Mutating a minibinder against a Micromonospora VWA domain

A tyrosine, the lone aromatic among the site's strand residues, was the landmark of this surface on a VWA domain-containing protein from Micromonospora. The binder was a 64-residue minibinder. All structures and outcomes here were computed, and none was confirmed by experiment.

Target sequence, possibly one domain of the protein: MLTGWSGVQRSARILTVLDISGSMAARVPGGGTRLDVTLGAAREGAGLLLDNSELGIWVFSTKVDGDRDYREILPVRPLRAQRAALAQRLAEVKVKPKGGTGLYDSTLAAYREARRHWTPGRINLVLVMTDGRNEDAEGIDRKQFLAELATMQDPRRPLPIVFVGLGPDVDPDELNAIAKVTGGQVYRTDQPKGMRQIFFTALAKLSCLPPECRR

Starting binder: MKELEKQLEKVLETGDEKDIEKLVKLFKKEGPNASADALLLVPFLFAQGNQKVAKKFAEIFRKQ

The two are predicted to dock like this:
Amino acid sequence: MLTGWSGVQRSARILTVLDISGSMAARVPGGGTRLDVTLGAAREGAGLLLDNSELGIWVFSTKVDGDRDYREILPVRPLRAQRAALAQRLAEVKVKPKGGTGLYDSTLAAYREARRHWTPGRINLVLVMTDGRNEDAEGIDRKQFLAELATMQDPRRPLPIVFVGLGPDVDPDELNAIAKVTGGQVYRTDQPKGMRQIFFTALAKLSCLPPECRR
Amino acid sequence: MKELEKQLEKVLETGDEKDIEKLVKLFKKEGPNASADALLLVPFLFAQGNQKVAKKFAEIFRKQ
């Protein structure tokens, strides 16, 4: 209901984690690649954020920074000082040819970073855009990953993970499990009908920040 | 929200600029949270394959 939206000003603190694995070069309906869709969403979404909102960007695949599956390309800082850097860094992003999808290690690292810097009064969230399932035999498994996430939940400091699953190759059970543990949401390009209701539920949650709202 | 949901369905059906303008107005009617609340709409539209609608929504949102 419209009455559930707070009248209190809310800026955001967002860590966005963008999949650059090899499959992201696949073409999509409407033109361009899965990566082009991802970069477009990041660019246009950032344009909607208040200047005092904080936005940072990591990219991930496998071994994009030595043995790490992820690399920071824009630190989480106020957009007032970063919009030109944001545009430049997004324009430089390329698919990592033959890179795998180190989803768990990258998401866990991003979640720890966002949790460490959780900011009261802002909408704190991790946004992950991916076209695949976790494929990193050297990384943590699903059970360990979900257990680690569960230990970091704090009802007084909500930190949801929101997923955008591009195309049919994501693992829906995997993404939904992660969303459930963190109070987040999953949007999938191949299942549009249920997503409107999930979207408006997420909007209601994000508009209701602690301490002004109860759980 | 029901008004927003109905208008979003219309935008997804038609893609017409007039319908997108109305959706932007409904978001902004919610007051100072509009930018944060619209944050999730853009990735949703891109995920639905509605890239042109997403770009037009953002363009109109910034102008108003």
């Amino acid at each position: 209901m419209l009455t559930g939206w707070s009248g209190v000003q809310r800026s955001a603190r967002i860590l966005t984690v963008l999949d650059i694995s090899g499959s992201m070069a696949a073409r999509v309906p409407g033109g361009g690649t899965r990566l082009d869709v991802t970069l477009g969403a990041a660019r246009e979404g950032a344009g909607l954020l208040l200047d005092n909102s904080e936005l940072g960007i990591w990219v991930f695949s496998t071994k994009v920074d030595g043995d790490r599956d992820y690399r920071e390309i824009l630190p989480v800082r106020p957009l007032r000082a970063q919009r030109a850097a944001l545009a430049q860094r997004l324009a430089e992003v390329k698919v990592k040819p033959k890179g795998g999808t180190g989803l768990y290690d990258s998401t866990l690292a991003a979640y720890r970073e966002a949790r460490r810097h959780w900011t009261p009064g802002r909408i704190n969230l991790v946004l992950v855009m991916t076209d695949g399932r976790n494929e990193d035999a050297e990384g943590i498994d699903r059970k360990q990953f979900l257990a680690e996430l569960a230990t970091m939940q704090d009802p007084r400091r909500p930190l949801p993970i929101v997923f955008v699953g591009l195309g049919p190759d994501v693992d829906p059970d995997e993404l939904n499990a992660i969303a459930k543990v963190t109070g987040g949401q999953v949007y999938r390009t191949d299942q549009p009908k249920g997503m409107r209701q999930i979207f408006f539920t997420a909007l209601a949650k994000l508009s209701c920040l602690p301490p002004e709202c109860r759980r | 929200m029901k008004e927003l949901e109905k208008q979003l369905e219309k935008v997804l059906e038609t893609g017409d600029e007039k319908d997108i303008e109305k959706l932007v107005k409904l978001f902004k009617k919610e007051g100072p949270n509009a930018s944060a609340d619209a944050l999730l709409l853009v990735p949703f539209l891109f995920a639905q394959g509605n890239q042109k609608v997403a770009k037009k929504f953002a363009e109109i949102f910034r102008k108003q």

The first variant was D37F+L39F+F44Y, all in binder helix 3. The starting design could not be placed reliably on the target, so the old residues had no contacts to describe. Computed binding went up sharply, and all three mutations were kept. F37 lay against target L203 and L206, F39 against I14, G45, L49 and L127, and Y44 against Y187 and M195. Trading a charge for a ring probably suited this greasy surface, though no single mutation could be credited.

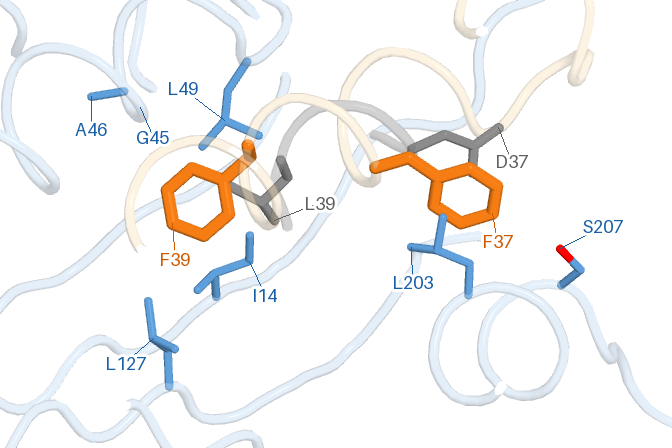
L39F and D37F near target I14, L49, L127 and L203, with old side chains gray, new ones orange and target residues blue. Dashes in these pictures mark polar contacts in a single prediction; the discussion ignores those that don't recur across predictions.

E5R+F61I changed a helix 1 glutamate that touched target R196 and F200, and a helix 4 phenylalanine resting on target L48. It ranked lower and was dropped. R5 met target Q197 and F200, while I61 kept L48 and reached W5. Losing the broad ring may have mattered more than the added contacts.

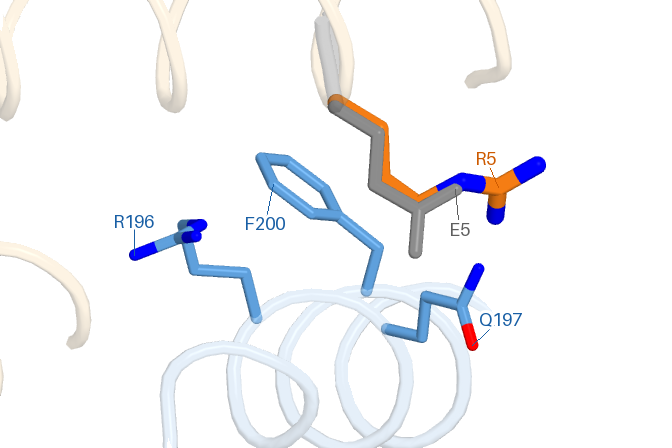
E5R beside target R196, Q197 and F200.

A36G removed a helix 3 methyl group that only grazed target I123. Computed binding went down. Glycine made the same marginal contact, so the likely cost was a more flexible backbone in the main binding helix.

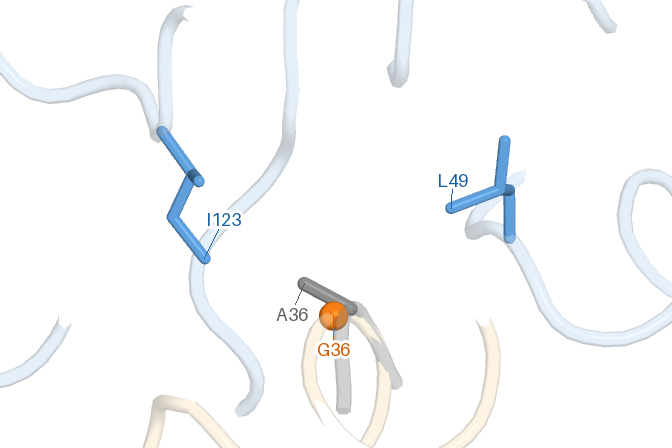
A36G near target L49 and I123.

In E5F+V42N, the glutamate beside target R196 and F200 changed along with a helix 3 valine lying on target A41, E44 and G45. The pair ranked far lower. F5 added target F199 and L203, and N42 hydrogen-bonded to the backbone of target A41, but binder N33 and Q48 lost hydrogen bonds to target R10 and R188. Burying a polar amide may have cost more than its new bond repaid.

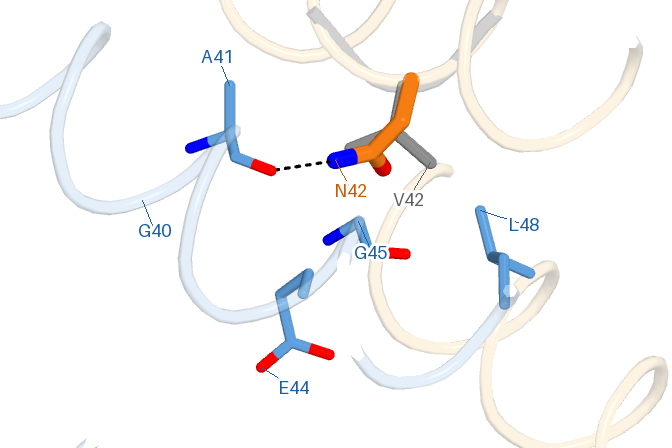
V42N against target A41, E44, G45 and L48.

L41H replaced a helix 3 leucine that leaned on target F199. Computed binding fell steeply. Histidine still touched F199 and added target Y187, but the same N33 and Q48 hydrogen bonds disappeared. A polar ring was probably a poor substitute for leucine in these nonpolar surroundings.

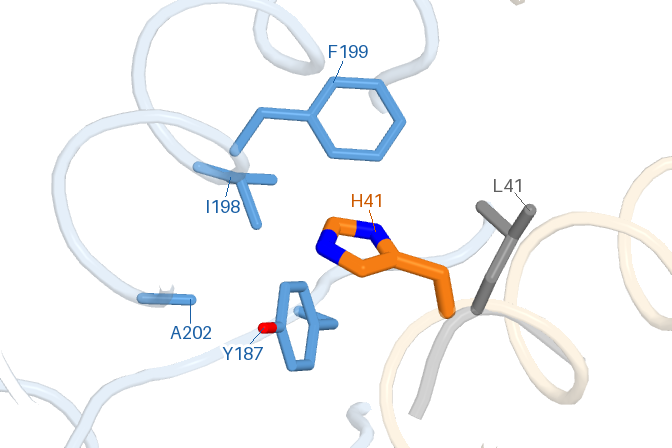
L41H among target Y187, I198, F199 and A202.

Next came A36M+L40M+F61D. Binder A36 had brushed target I123, L40 had sat loosely near target residues including L125, Y187 and F199, and F61 had covered target L48. This variant ranked far lower. Both methionines made closer contact, M36 with target I14 and I123 and M40 with V162, Y187 and L203, yet hydrogen bonds were lost elsewhere. D61 put a charge against target L48, a plausible culprit, although crowding by the methionines was also possible.

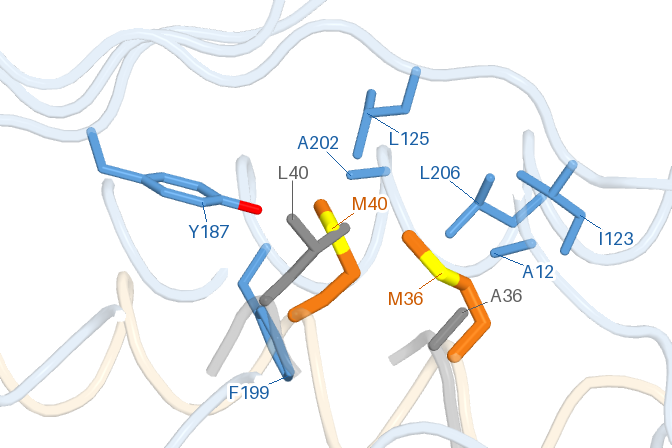
L40M and A36M near target I123, L125, Y187 and F199.

L4P altered a leucine at the start of helix 1 that touched target F200. Computed binding went up, making this the best design so far. Proline kept that contact, while binder F27 gained target F200, P32 gained Q9 and N33 gained S207. Proline is often tolerated in a helix's first turn, and here it may have adjusted how the binder sat.

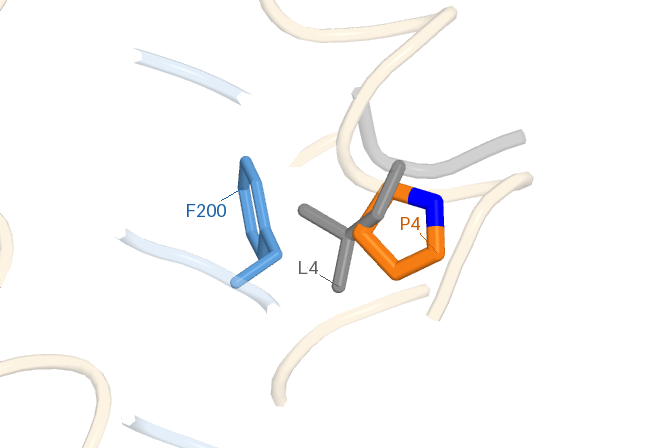
L4P beside target F200.

F46R exchanged a helix 3 ring spread across target V37, G40, A41 and E44. It ranked lower. Arginine formed a salt bridge with E44 but gave up V37, and binder S35 lost its hydrogen bond to the backbone of target L50. The charge pair apparently did not replace a flat ring lying along the target helix.

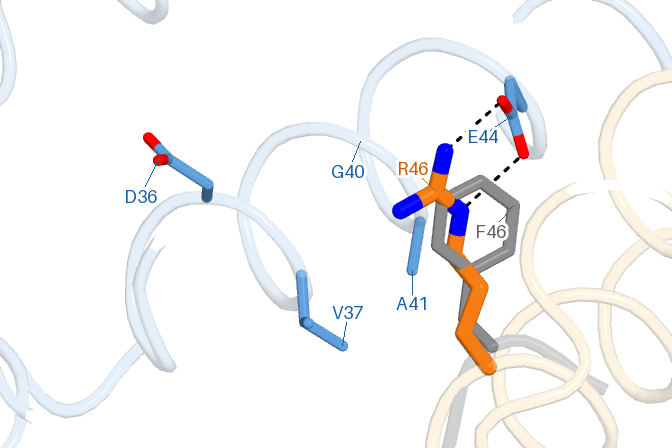
F46R facing target V37, G40, A41 and E44.

K29I changed a helix 2 lysine with no lasting contact with the target. Computed binding went down by a large margin. Isoleucine had no lasting contact either, although binder A47 lost its backbone hydrogen bond to target T189. The contacts did not explain so large an effect.

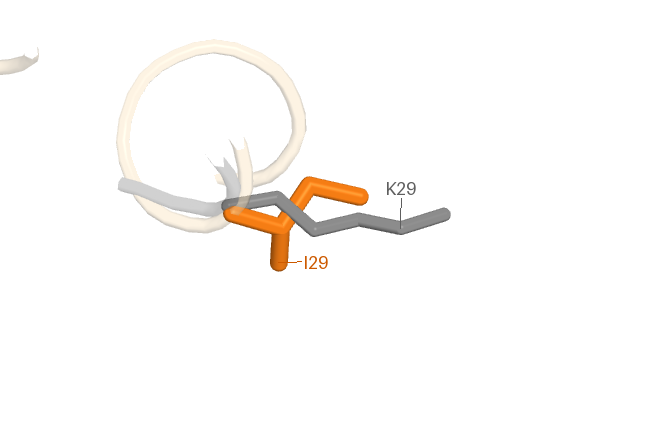
K29I, with no target residue close enough to be drawn.

F39M+A58Q replaced the ring seated among target I14, G45, L49 and L127, together with a helix 4 alanine against target L48. The variant ranked far lower, and the binder no longer had a dependable placement. Loss of an aromatic anchor or crowding by glutamine could each have been responsible.

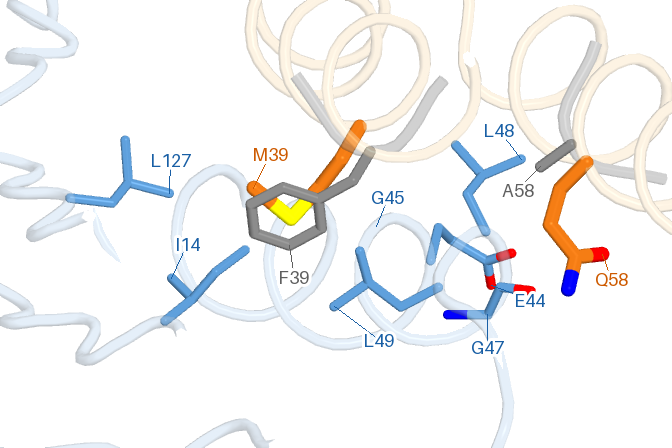
F39M and A58Q with target I14, G45, L48, L49 and L127.

P43V+F46Y changed a helix 3 proline touching target M129 and the ring over target V37, G40, A41 and E44. It ranked higher, and both mutations were carried forward. V43 lay against target L127 and Y187, while Y46 kept all of the phenylalanine's partners. Valine restored a backbone NH within the helix and may have fitted the target's strands better, but its share could not be separated from tyrosine's.

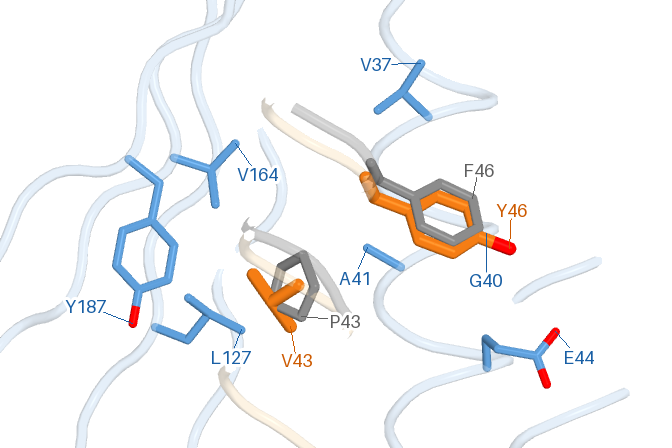
F46Y and P43V near target V37, E44, L127 and Y187.

E9D+Q51E involved two peripheral residues, E9 in helix 1 just reaching target R196 and Q51 in helix 4 skimming target V37. Computed binding was essentially unchanged, and neither was kept. D9 formed a salt bridge with R196, while E51 stayed marginal. Charge pairs at an interface's edge compete with water, which may be why this one brought no net gain.

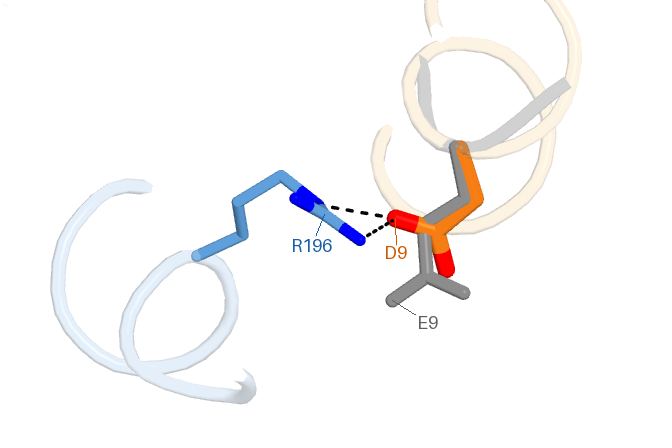
E9D beside target R196.

Y46F+A47G+Q48M altered the end of helix 3. Y46 had covered the target patch from V37 to E44, A47 had touched target Y187 and bonded through its backbone to T189, and Q48 had hydrogen-bonded to target Q191 and the R188 backbone. The result ranked lower. F46 kept the ring contacts, but G47 and M48 made only glancing ones, suggesting that the lost hydrogen bonds mattered.

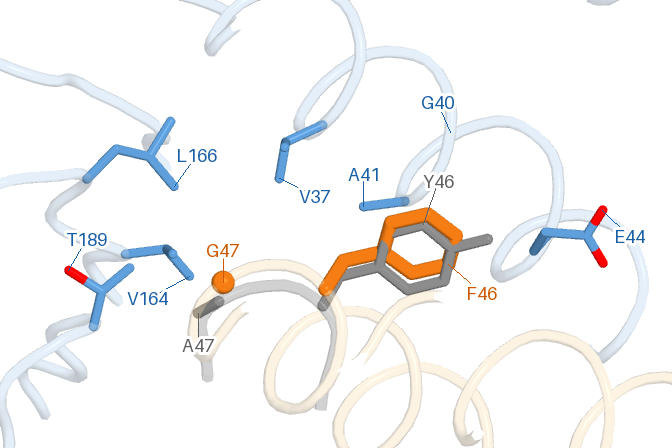
Y46F and A47G near target V37, E44, L166 and T189.

E9D+Q48M combined changes to the glutamate near target R196 and the glutamine bonded to target R188 and Q191. It ranked about level with the best design so far and was not adopted. D9 again paired with R196, and M48 settled against target Y187, R188, T189 and M195. These gains may have offset the missing glutamine bonds.

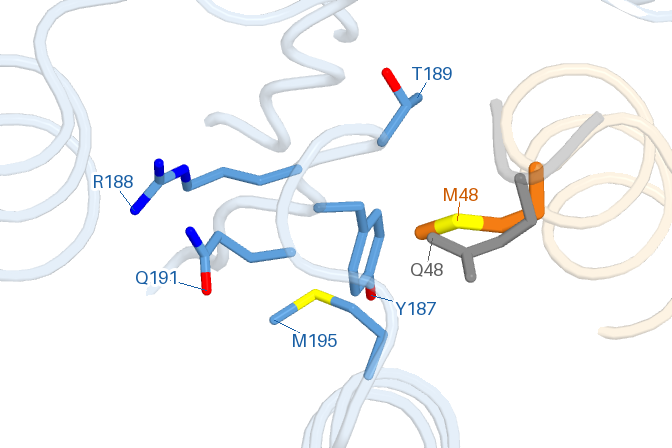
Q48M among target Y187, R188, T189, Q191 and M195.

E5R was then tried alone, where glutamate now touched target Q197 and F200 and hydrogen-bonded to the Q197 backbone. Computed binding held about steady, and E5 stayed. Arginine kept both neighbors without the bond. This hinted that F61I had caused the earlier E5R+F61I decline, although the surrounding design had changed since.

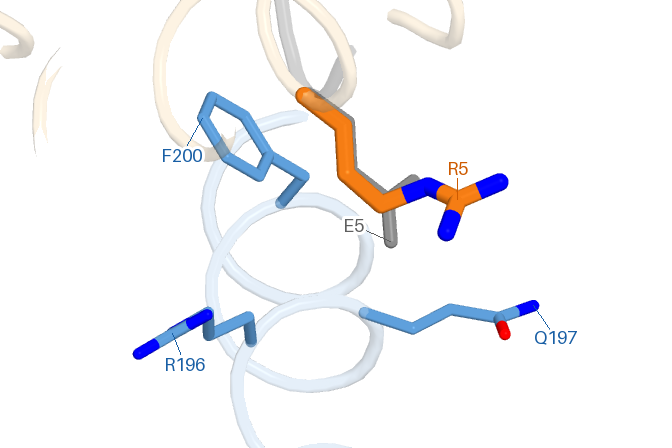
E5R near target R196, Q197 and F200.

A47S+Q48T placed small hydroxyl side chains where alanine had engaged target Y187 and T189 and glutamine had bonded to R188 and Q191. Computed binding went down. Both new residues only skirted the target, with none of those hydrogen bonds. Polarity alone seemed insufficient, and threonine probably lacked glutamine's reach.

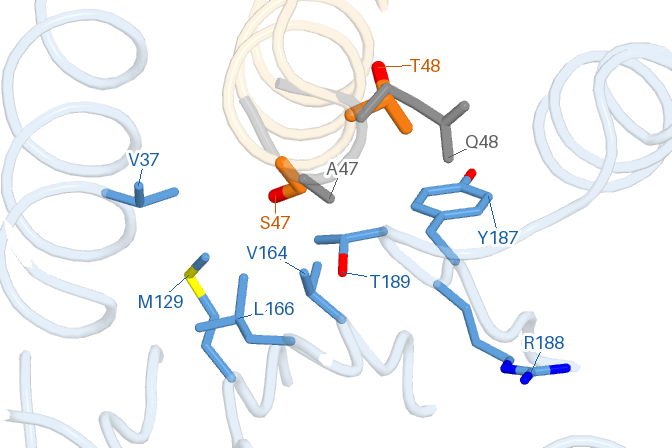
A47S and Q48T near target V164, Y187, R188 and T189.

Q48M by itself removed the amide bonded to target R188 and Q191. This variant ranked lower. Methionine touched target T189 and R196 but could not replace the hydrogen bonds. That supported a role for glutamine and suggested that E9D had compensated in E9D+Q48M.

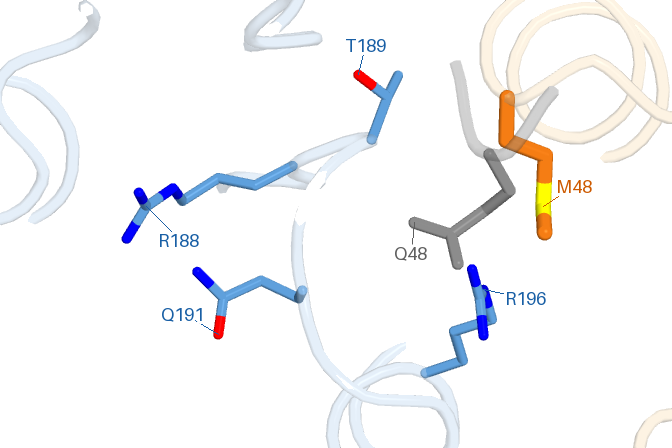
Q48M beside target R188, T189, Q191 and R196.

Y46F+A47G+F61Y changed the ring over target V37 and E44, the alanine at target Y187 and T189, and the ring on target L48. Its rank was about the same, so it was not kept. Both rings retained their partners, and G47 made a backbone-to-backbone hydrogen bond with T189. With binder Q48 intact, these modest changes appeared tolerable as a group.

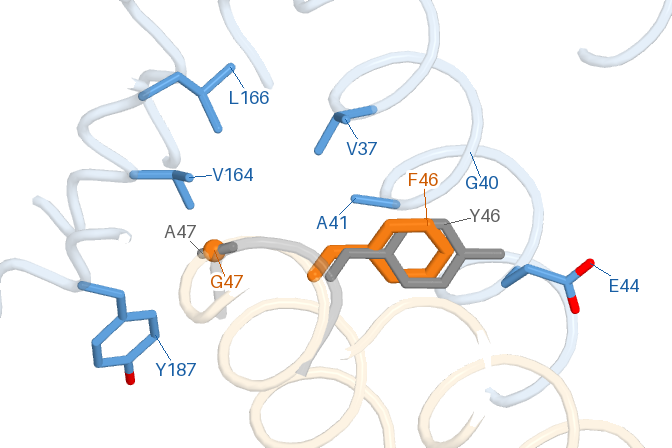
Y46F and A47G near target V37, E44, V164 and Y187.

The best design overall was L4P+D37F+L39F+P43V+F44Y+F46Y, which ranked far higher than the start and had a confidently predicted interface.

Final binder: MKEPEKQLEKVLETGDEKDIEKLVKLFKKEGPNASAFAFLLVVYLYAQGNQKVAKKFAEIFRKQ

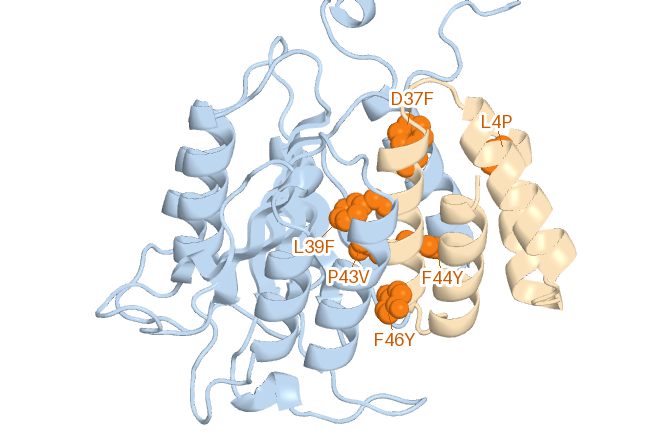
The final complex, with the target pale blue, the binder pale orange and side chains that differ from the start as orange spheres.

The predictions favored a largely hydrophobic helix 3 as the center of the interface. It carried aromatic rings at 37 against target L203 and L206, at 39 among I14, L49 and L127, at 44 against Y187 and F199, and at 46 across G40 and A41. Aliphatic side chains at binder positions 40 to 43 filled the space between. On the flanks, binder P4, L8 and F27 gathered around target F200, while F57, A58 and an aromatic residue at 61 covered target L48.

They also favored hydrogen bonds at both ends of that helix, from binder N33 and S35 to target R10, Q9 and the backbone of L48 and L50, and from the A47 backbone and Q48 to target T189, R188 and Q191. Variants ranked lower when they included polar or charged residues at 41, 42, 46 or 61, glycine at 36 or isoleucine at 29, though the changes at 42 and 61 were never tested alone. No variant that placed a new salt bridge at position 9 or 46 raised computed binding.